# Side-chain swaps in a minibinder for a 4VR domain protein

The target was a 4-vinyl reductase (4VR) domain-containing protein from Methanomicrobiales.

Target sequence: MLHVKDFPIDTRWQIATRAFSRLVIAAGKQAQDQTTIPDTFHELADEILWIARDHNLPRESAAGIVQTLWIISTMLFGPAFETPYIKGFPEEAIIRLTRCPMYTEEFWASGSPGTIHAACCAYLASTIESLNPEFNLTVLHSRCSGDKFCEMVITRKKD

Starting binder sequence: SAKRRLSEIGDELRDLNEKNDPDGEYSLNFIPEEGEALTIFDKNGEEVKDIEEVLKNWPEEDKKEFLRLVEEGKEEFPKYLEEEEEERR

Modelled complex:
């Protein structure tokens, strides 16, 4: 292996996202027993906002936010997501996941389901707050908690 | 309301797709604010232009119900927009 170009682009992506997932899981250990989101996740969320702005990704409605969340999360965590369903309205959106690369790979390498869940929740909460603080994300179902799928709902905060 | 009916339509489309595509070959994005509401993607992230590609191996009853729901969604969308405008007043 004499050159980075000897690796296919998909392989480079897989390597980068696996390394990133391990760092996120490690940061998530800091979130597991705390009421506040670690600074690491706020720093990541700032970068996510920059990506969304730089590429004009939608974030003014729940439907826009869920699509932006999904696109960026796929880029950051890699290709093994299965999302059979997204439903989007201006004030409420739902995304269902049946496969997540962070759960499978990080379970083998660096964490328990509980640690992965904590990291996921910290990531989701900080990301939504950064993309648009007028909205909340609620985790309704989690494969890390034993459910058959993950399901998250994004809704506008009530006044 | 039209919003409630559109939300139910999306969930029924989801249920039919999960029943008939258990391996997740196709993903459904149901986002009514864009007129047709339903967009379908394959595993490569490419939009499926011909819905019959998705439905080709489905039982006839499920195909008919899926297509009926898609058409009902198109009928409900203008009602939804009208209701949204009235609530803003």
């Amino acid at each position: 292996m004499l050159h980075v170009k000897d690796f296919p682009i998909d392989t480079r992506w897989q390597i980068a996202t696996r390394a990133f997932s391990r760092l996120v899981i490690a940061a998530g250990k800091q979130a597991q027993d705390q009421t506040t989101i670690p600074d690491t996740f706020h720093e990541l969320a700032d970068e996510i906002l920059w990506i969304a702005r730089d590429h004009n990704l939608p974030r003014e409605s729940a439907a826009g936010i869920v699509q932006t969340l999904w696109i960026i999360s796929t880029m950051l965590f890699g290709p093994a997501f299965e999302t059979p369903y997204i439903k989007g309205f201006p004030e409420e959106a739902i995304i269902r996941l049946t496969r997540c690369p962070m759960y499978t790979e990080e379970f083998w390498a660096s964490g328990s389901p509980g640690t992965i869940h904590a990291a996921c929740c910290a990531y989701l909460a900080s990301t939504i707050e950064s993309l648009n603080p007028e909205f909340n994300l609620t985790v309704l179902h989690s494969r890390c908690s034993g459910d058959k799928f993950c399901e998250m709902v994004i809704t506008r905060k009530k006044d | 309301s039209a919003k409630r009916r559109l939300s139910e339509i999306g969930d029924e489309l989801r249920d039919l797709n999960e029943k008939n595509d258990p391996d997740g070959e196709y993903s459904l994005n149901f986002i009514p604010e864009e007129g047709e509401a339903l967009t379908i993607f394959d595993k490569n992230g490419e939009e499926v232009k011909d819905i019959e590609e998705v439905l080709k191996n489905w039982p006839e009853e499920d195909k008919k119900e899926f297509l009926r729901l898609v058409e009902e969604g198109k009928e409900e969308f203008p009602k939804y927009l009208e209701e949204e405008e009235e609530e803003r007043r």

All structures were computer models, and every effect on binding was predicted from them rather than measured.

## The helices and nearby loops

The first variant changed the binder's Arg14 to Gln, Gly45 to Tyr and Tyr80 to Phe. Arg14 had rested against target Tyr85, close to the like charge of target Arg96. Gly45 had made no lasting contact, and Tyr80 had leaned on target Phe89. The variant was predicted to bind more tightly and became the best design so far. Gln14 and Phe80 kept the old packing, while Tyr45 reached target Trp13 and Thr74. Relief of charge repulsion and the added aromatic contact may both have helped.

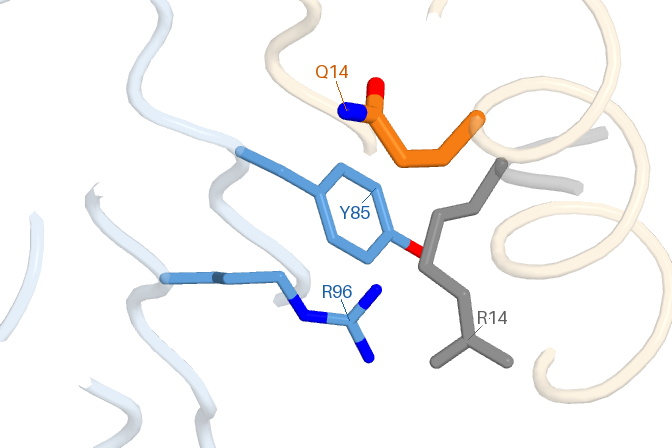
Arg14 to Gln near target Tyr85 and Arg96, with the old side chain gray, the new one orange and target residues blue. These views use one predicted model apiece and draw its polar contacts as dashes; only those that persist from model to model count as bonds in the text.

Next came Gly10 to Ala, in the binder's first helix, where glycine had made a backbone hydrogen bond with target Tyr85. This variant was predicted to bind more weakly and was dropped. Ala10 kept the bond and touched target Lys87, while binder Tyr45 traded target Trp13 for Trp70. The helix may have lain too close to the target to accept a methyl group comfortably.

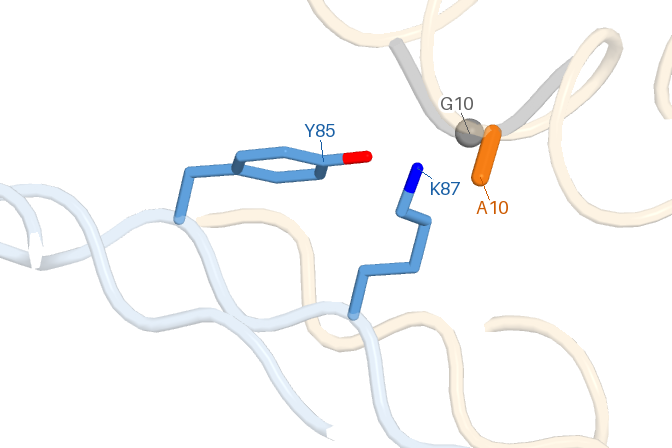
Gly10 to Ala, with target Tyr85 and Lys87.

Binder Phe80, lying against target Phe89 in the third helix, was then changed to Leu. Predicted binding was about the same, and Phe80 stayed. Leucine met the same target ring, which suggested that hydrophobic contact was enough here, with or without aromaticity.

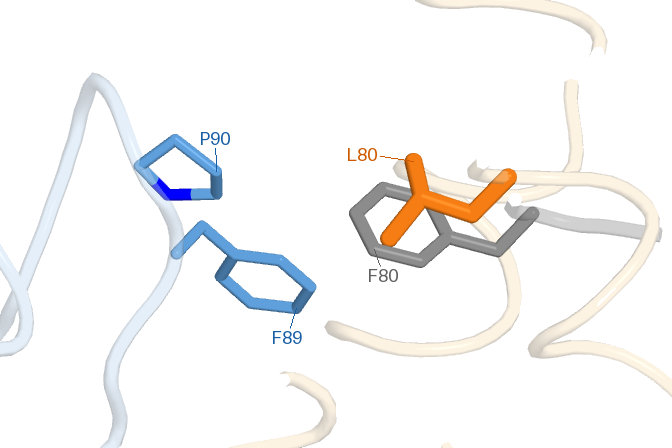
Phe80 to Leu, with target Phe89 and Pro90.

## The first strand and its surroundings

Another variant paired Gln14 to Ala with Leu28 to Met. Binder Gln14 had touched target Tyr85, and Leu28, in the first strand, had paired backbone to backbone with target Ile86. The pair was predicted to bind more weakly and was set aside. Ala14 still touched Tyr85, and Met28 added contact with that ring and a backbone bond to target Pro84. These contacts did not explain the decline.

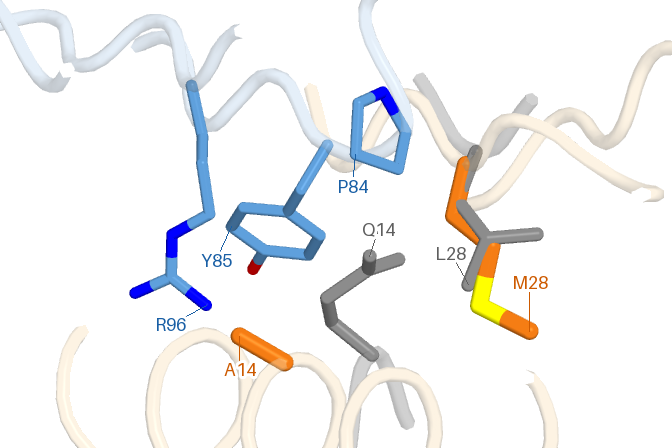
Leu28 to Met and Gln14 to Ala, with target Pro84, Tyr85 and Arg96.

Ser7 to Tyr, Gly24 to Gln and Phe30 to Gln were tried together. Binder Ser7 had hydrogen-bonded to target Lys87 and touched Phe89, loop residue Gly24 had grazed target Thr83, and Phe30 had shared backbone bonds with target Ile86 and Gly88. The variant was predicted to bind far more weakly and was discarded. It had no reliable modelled placement, so crowding by Tyr7 or a less stable strand without Phe30 could only be suspected.

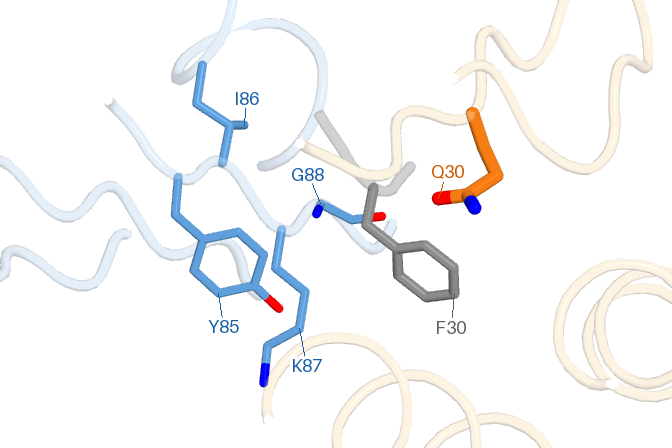
Phe30 to Gln, overlaid on the earlier design's pose, with target Tyr85, Ile86, Lys87 and Gly88.

The binder's Asp11 was then changed to Glu, and Ile31 to Leu. Asp11 had hydrogen-bonded to target Tyr85 and formed a salt bridge with Lys87. Ile31, just beyond the strand, had nestled against target Gln67, Ile86 and Gly88. Though chemically conservative, this variant was predicted to bind far more weakly and was not kept. Glu11 bridged target Lys87 and Arg96 but lost Tyr85, and binder Glu18 lost its own bridge to Arg96. Leu31 retained only Gly88. Side-chain length or branching probably mattered at one or both sites.

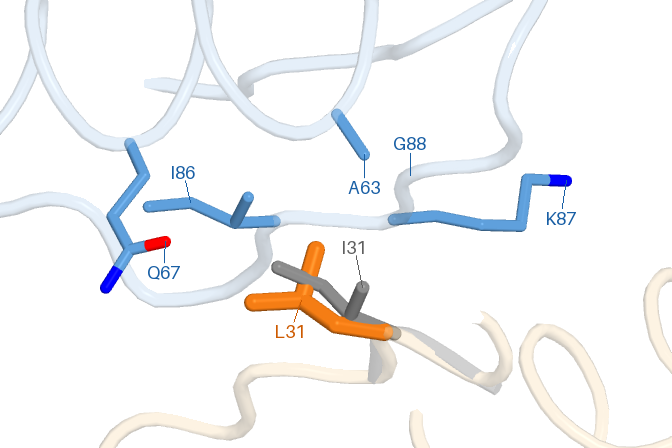
Ile31 to Leu, with target Ala63, Gln67, Ile86, Lys87 and Gly88.

Gly24 to Thr, Glu25 to Tyr and Tyr45 to Leu altered the binder's loops. Gly24 and Glu25 had only brushed target Thr83, whereas Tyr45 had lain against target Trp13 and Thr74. The result was predicted to bind far more weakly, and the swaps were abandoned. The model gave no trustworthy arrangement. Losing the Tyr45 ring or restricting the flexible glycine loop could each have contributed.

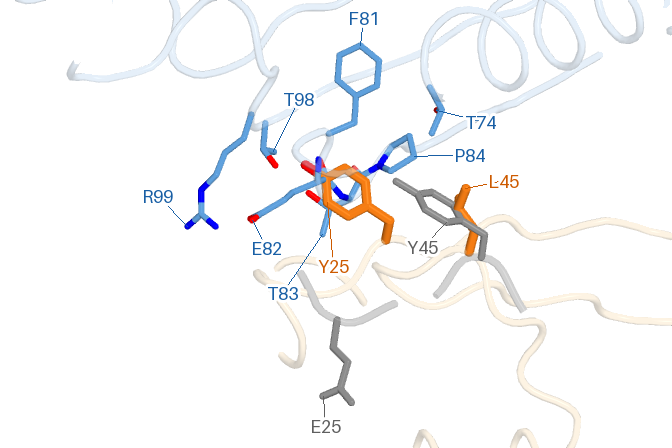
Tyr45 to Leu and Glu25 to Tyr, overlaid on the earlier design's pose, with target Thr74, Phe81 through Pro84, Thr98 and Arg99.

Leu28 to Tyr was tested alone, at the binder position whose backbone had paired with target Ile86. It was predicted to bind far more weakly, so leucine remained. Tyr28 bonded to the backbone of target Pro84 and Ile86, and binder Ser27 and Glu34 reached target Trp70 and Gln67, respectively. However, binder Lys3 and Ser7 lost target Phe89, and Asp11 lost its backbone bond to target Tyr85. The bulky ring may have disturbed how the helix sat beside the strand.

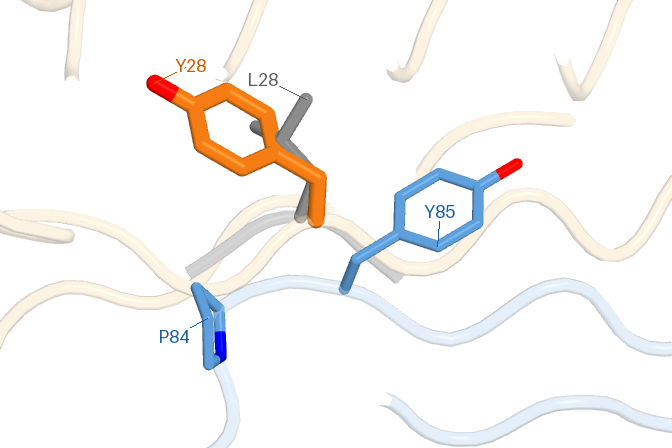
Leu28 to Tyr, with target Pro84 and Tyr85.

The neighboring swap, Asn29 to His, replaced a binder side chain that had touched target Ile86. This variant was predicted to bind more tightly and became the best design so far. His29 lay against both Ile86 and target Trp70. Binder Ser27 gained a hydrogen bond to the backbone of target Thr83, although Ile31 lost touch with Ile86. Better coverage of the hydrophobic surface formed by Trp70 and Ile86 was the likely benefit.

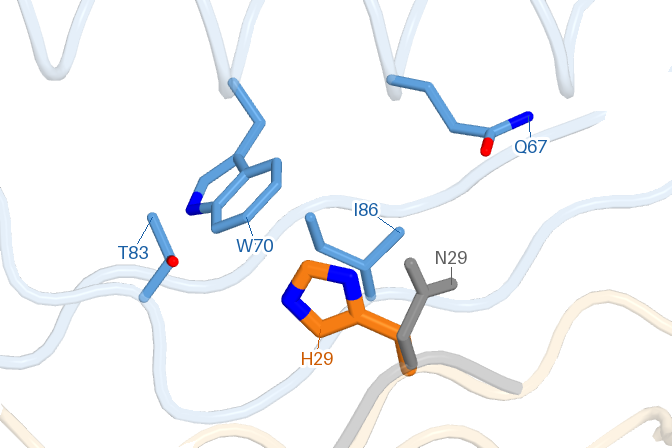
Asn29 to His, with target Gln67, Trp70, Thr83 and Ile86.

## Across the helix, loops and strand

Glu18 to Asp was combined with Gly24 to Leu. In the best design so far, binder Glu18 had only skimmed target Arg96, and Gly24 had no consistent partner. The combination was predicted to bind far more weakly and was dropped. No dependable complex emerged. A shorter acid might have fallen short of Arg96, or leucine might have strained the loop.

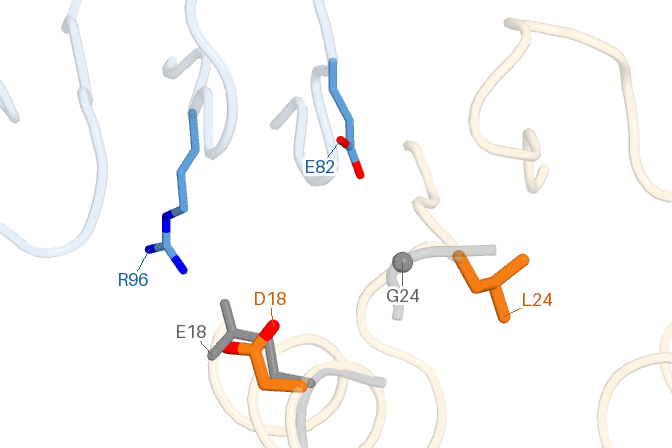
Glu18 to Asp and Gly24 to Leu, overlaid on the earlier design's pose, with target Glu82 and Arg96.

The next variant carried Leu28 to Val, Phe30 to Lys and Pro32 to Asp. Binder Leu28 and Phe30 had paired with the target backbone at Pro84, Ile86 and Gly88, and Pro32 had rested on target Phe89. It was predicted to bind far more weakly and was discarded. Its position on the target was uncertain. Although backbone bonds need no particular side chain, replacing nonpolar residues with charged ones may have unsettled the strand that presented them.

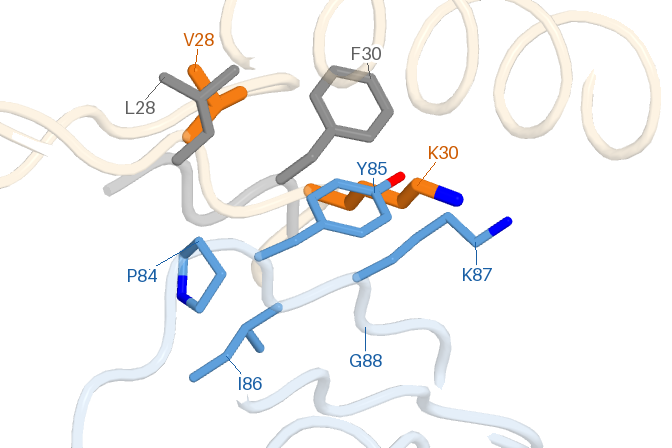
Phe30 to Lys and Leu28 to Val, overlaid on the earlier design's pose, with target Pro84 through Gly88.

Lys3 to Gln, Ser7 to Gly and Asp23 to Ser followed. Binder Lys3 and Ser7 had flanked target Phe89, with Ser7 also hydrogen-bonded to target Lys87, while Asp23 had made no regular contact. Predicted to bind far more weakly, this variant was also left behind. Gln3 still met Phe89, but Gly7 did not and held Lys87 only through a backbone bond. Ser23 gained a backbone bond with target Arg99, and binder Leu28 lost its bond to target Pro84. Glycine may have cost both packing and helix stability, though its effect was not isolated.

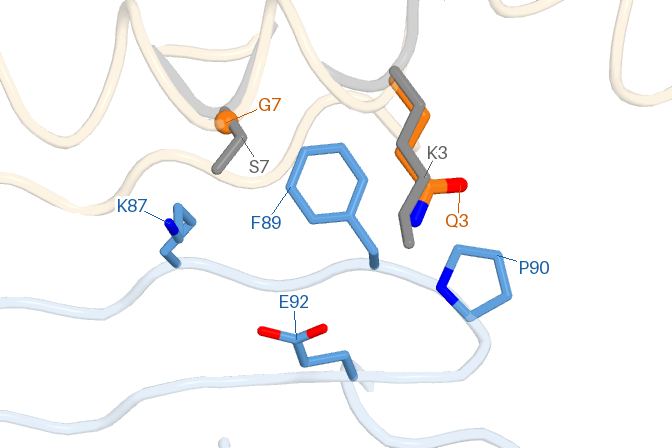
Ser7 to Gly and Lys3 to Gln, with target Lys87, Phe89, Pro90 and Glu92.

His29 to Val and Pro32 to His changed binder residues that had touched target Trp70 and Ile86, and target Phe89, respectively. The variant was predicted to bind about as tightly as the best design so far, which stayed in place. Both new residues kept those contacts. His32 added a backbone bond with target Gly88, while binder Ile31 lost contact with it. Position 29 apparently needed coverage of the hydrophobic patch more than histidine itself, unless the swaps offset each other.

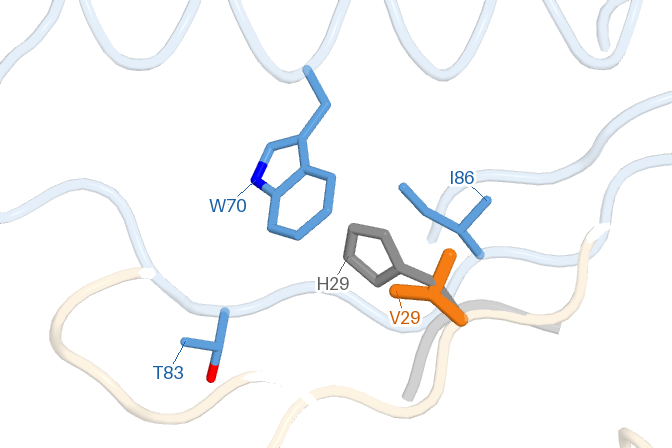
His29 to Val, with target Trp70, Thr83 and Ile86.

Gly24 to Asn and Gly35 to Pro replaced binder loop glycines that had no persistent hold on the target. This variant was predicted to bind more tightly and became the best design so far. Asn24 hydrogen-bonded to target Glu82 and Thr98 and touched Pro84. Elsewhere, binder Ser7 gained a backbone bond with target Lys87, and binder Glu33 lost a bond to target Ser61. The new amide contacts were a plausible cause, but Pro35, which stayed clear of the target, might have helped by stiffening its loop.

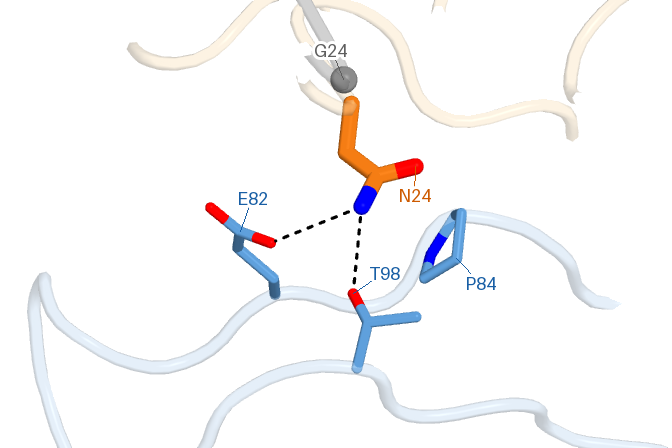
Gly24 to Asn, with target Glu82, Pro84 and Thr98.

Asp11 to His, Ile31 to Val and Phe41 to Tyr were made together. Binder Asp11 had held target Tyr85 and Lys87, Ile31 had touched target Gln67 and Gly88, and Phe41, in the second strand, had met target Trp70. The variant was predicted to bind far more weakly and was not retained. The binder shifted, leaving His11 and Val31 with only glancing contacts, although Tyr41 kept Trp70. Binder Ser7 slipped from target Phe89, and Asn24 from target Pro84. The lost salt bridge and the smaller side chain at 31 were both plausible causes.

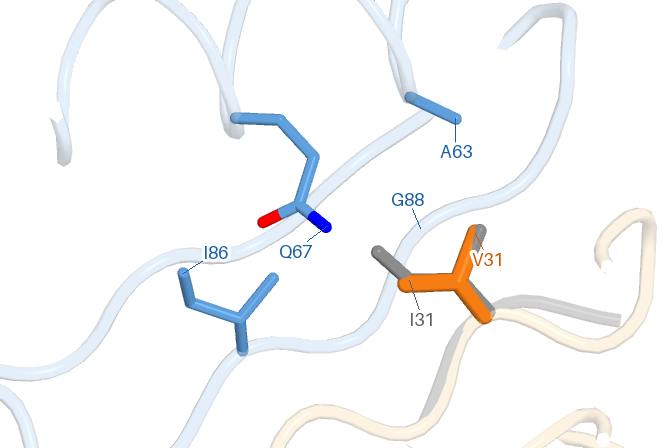
Ile31 to Val, with target Ala63, Gln67, Ile86 and Gly88.

Asn24 to Val replaced the binder amide that had bonded to target Glu82 and Thr98 beside Pro84. The variant was predicted to bind far more weakly, so Asn24 stayed. No credible binding arrangement was found. Valine could not make those side-chain bonds, but neither could the tolerated glycine. Glycine and asparagine readily adopt backbone angles that most residues resist, so loop geometry may explain this result and would fit the earlier variants carrying Gln, Thr or Leu here.

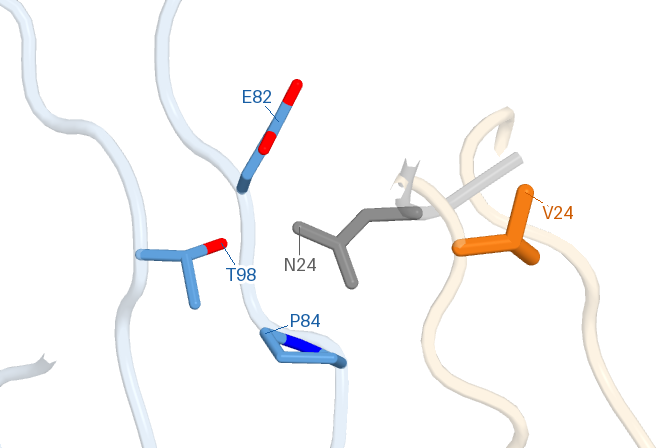
Asn24 to Val, overlaid on the earlier design's pose, with target Glu82, Pro84 and Thr98.

## The interface as a whole

The best design overall carried Gln14, Asn24, His29, Pro35, Tyr45 and Phe80. It was predicted to bind far more tightly than the starting binder, and its interface was modelled with confidence.

Final binder sequence: SAKRRLSEIGDELQDLNEKNDPDNEYSLHFIPEEPEALTIFDKNYEEVKDIEEVLKNWPEEDKKEFLRLVEEGKEEFPKFLEEEEEERR

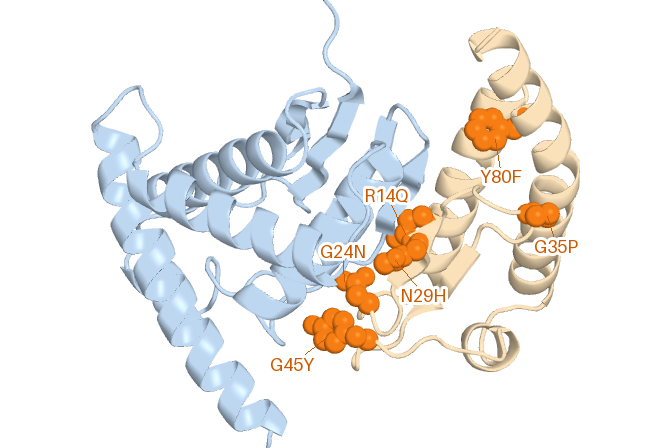
The final complex, with the target pale blue, the binder pale orange and side chains differing from the start as orange spheres.

The predictions favored a binder strand paired with the target backbone at Pro84, Ile86 and Gly88, using Leu28 and Phe30, with Ile31 just beyond. In the adjacent helix, they favored Gly10 and neutral Gln14 against target Tyr85, and small, polar Ser7 and short, acidic Asp11 at target Lys87. Binder Glu18 complemented target Arg96.

Target Phe89 suited nonpolar contact, including Phe or Leu at binder position 80, and target Trp70 and Ile86 suited His, or possibly Val, at position 29. At the edges, the favored design placed Tyr45 against target Trp13 and Thr74, and Asn24 between target Glu82 and Thr98.

Single swaps argued against Ala at binder position 10, Tyr at 28 and Val at 24. Combined swaps argued, less conclusively, against polar or charged residues at 30 and against altering Ser7, Asp11 or Ile31, even when the replacement looked chemically similar.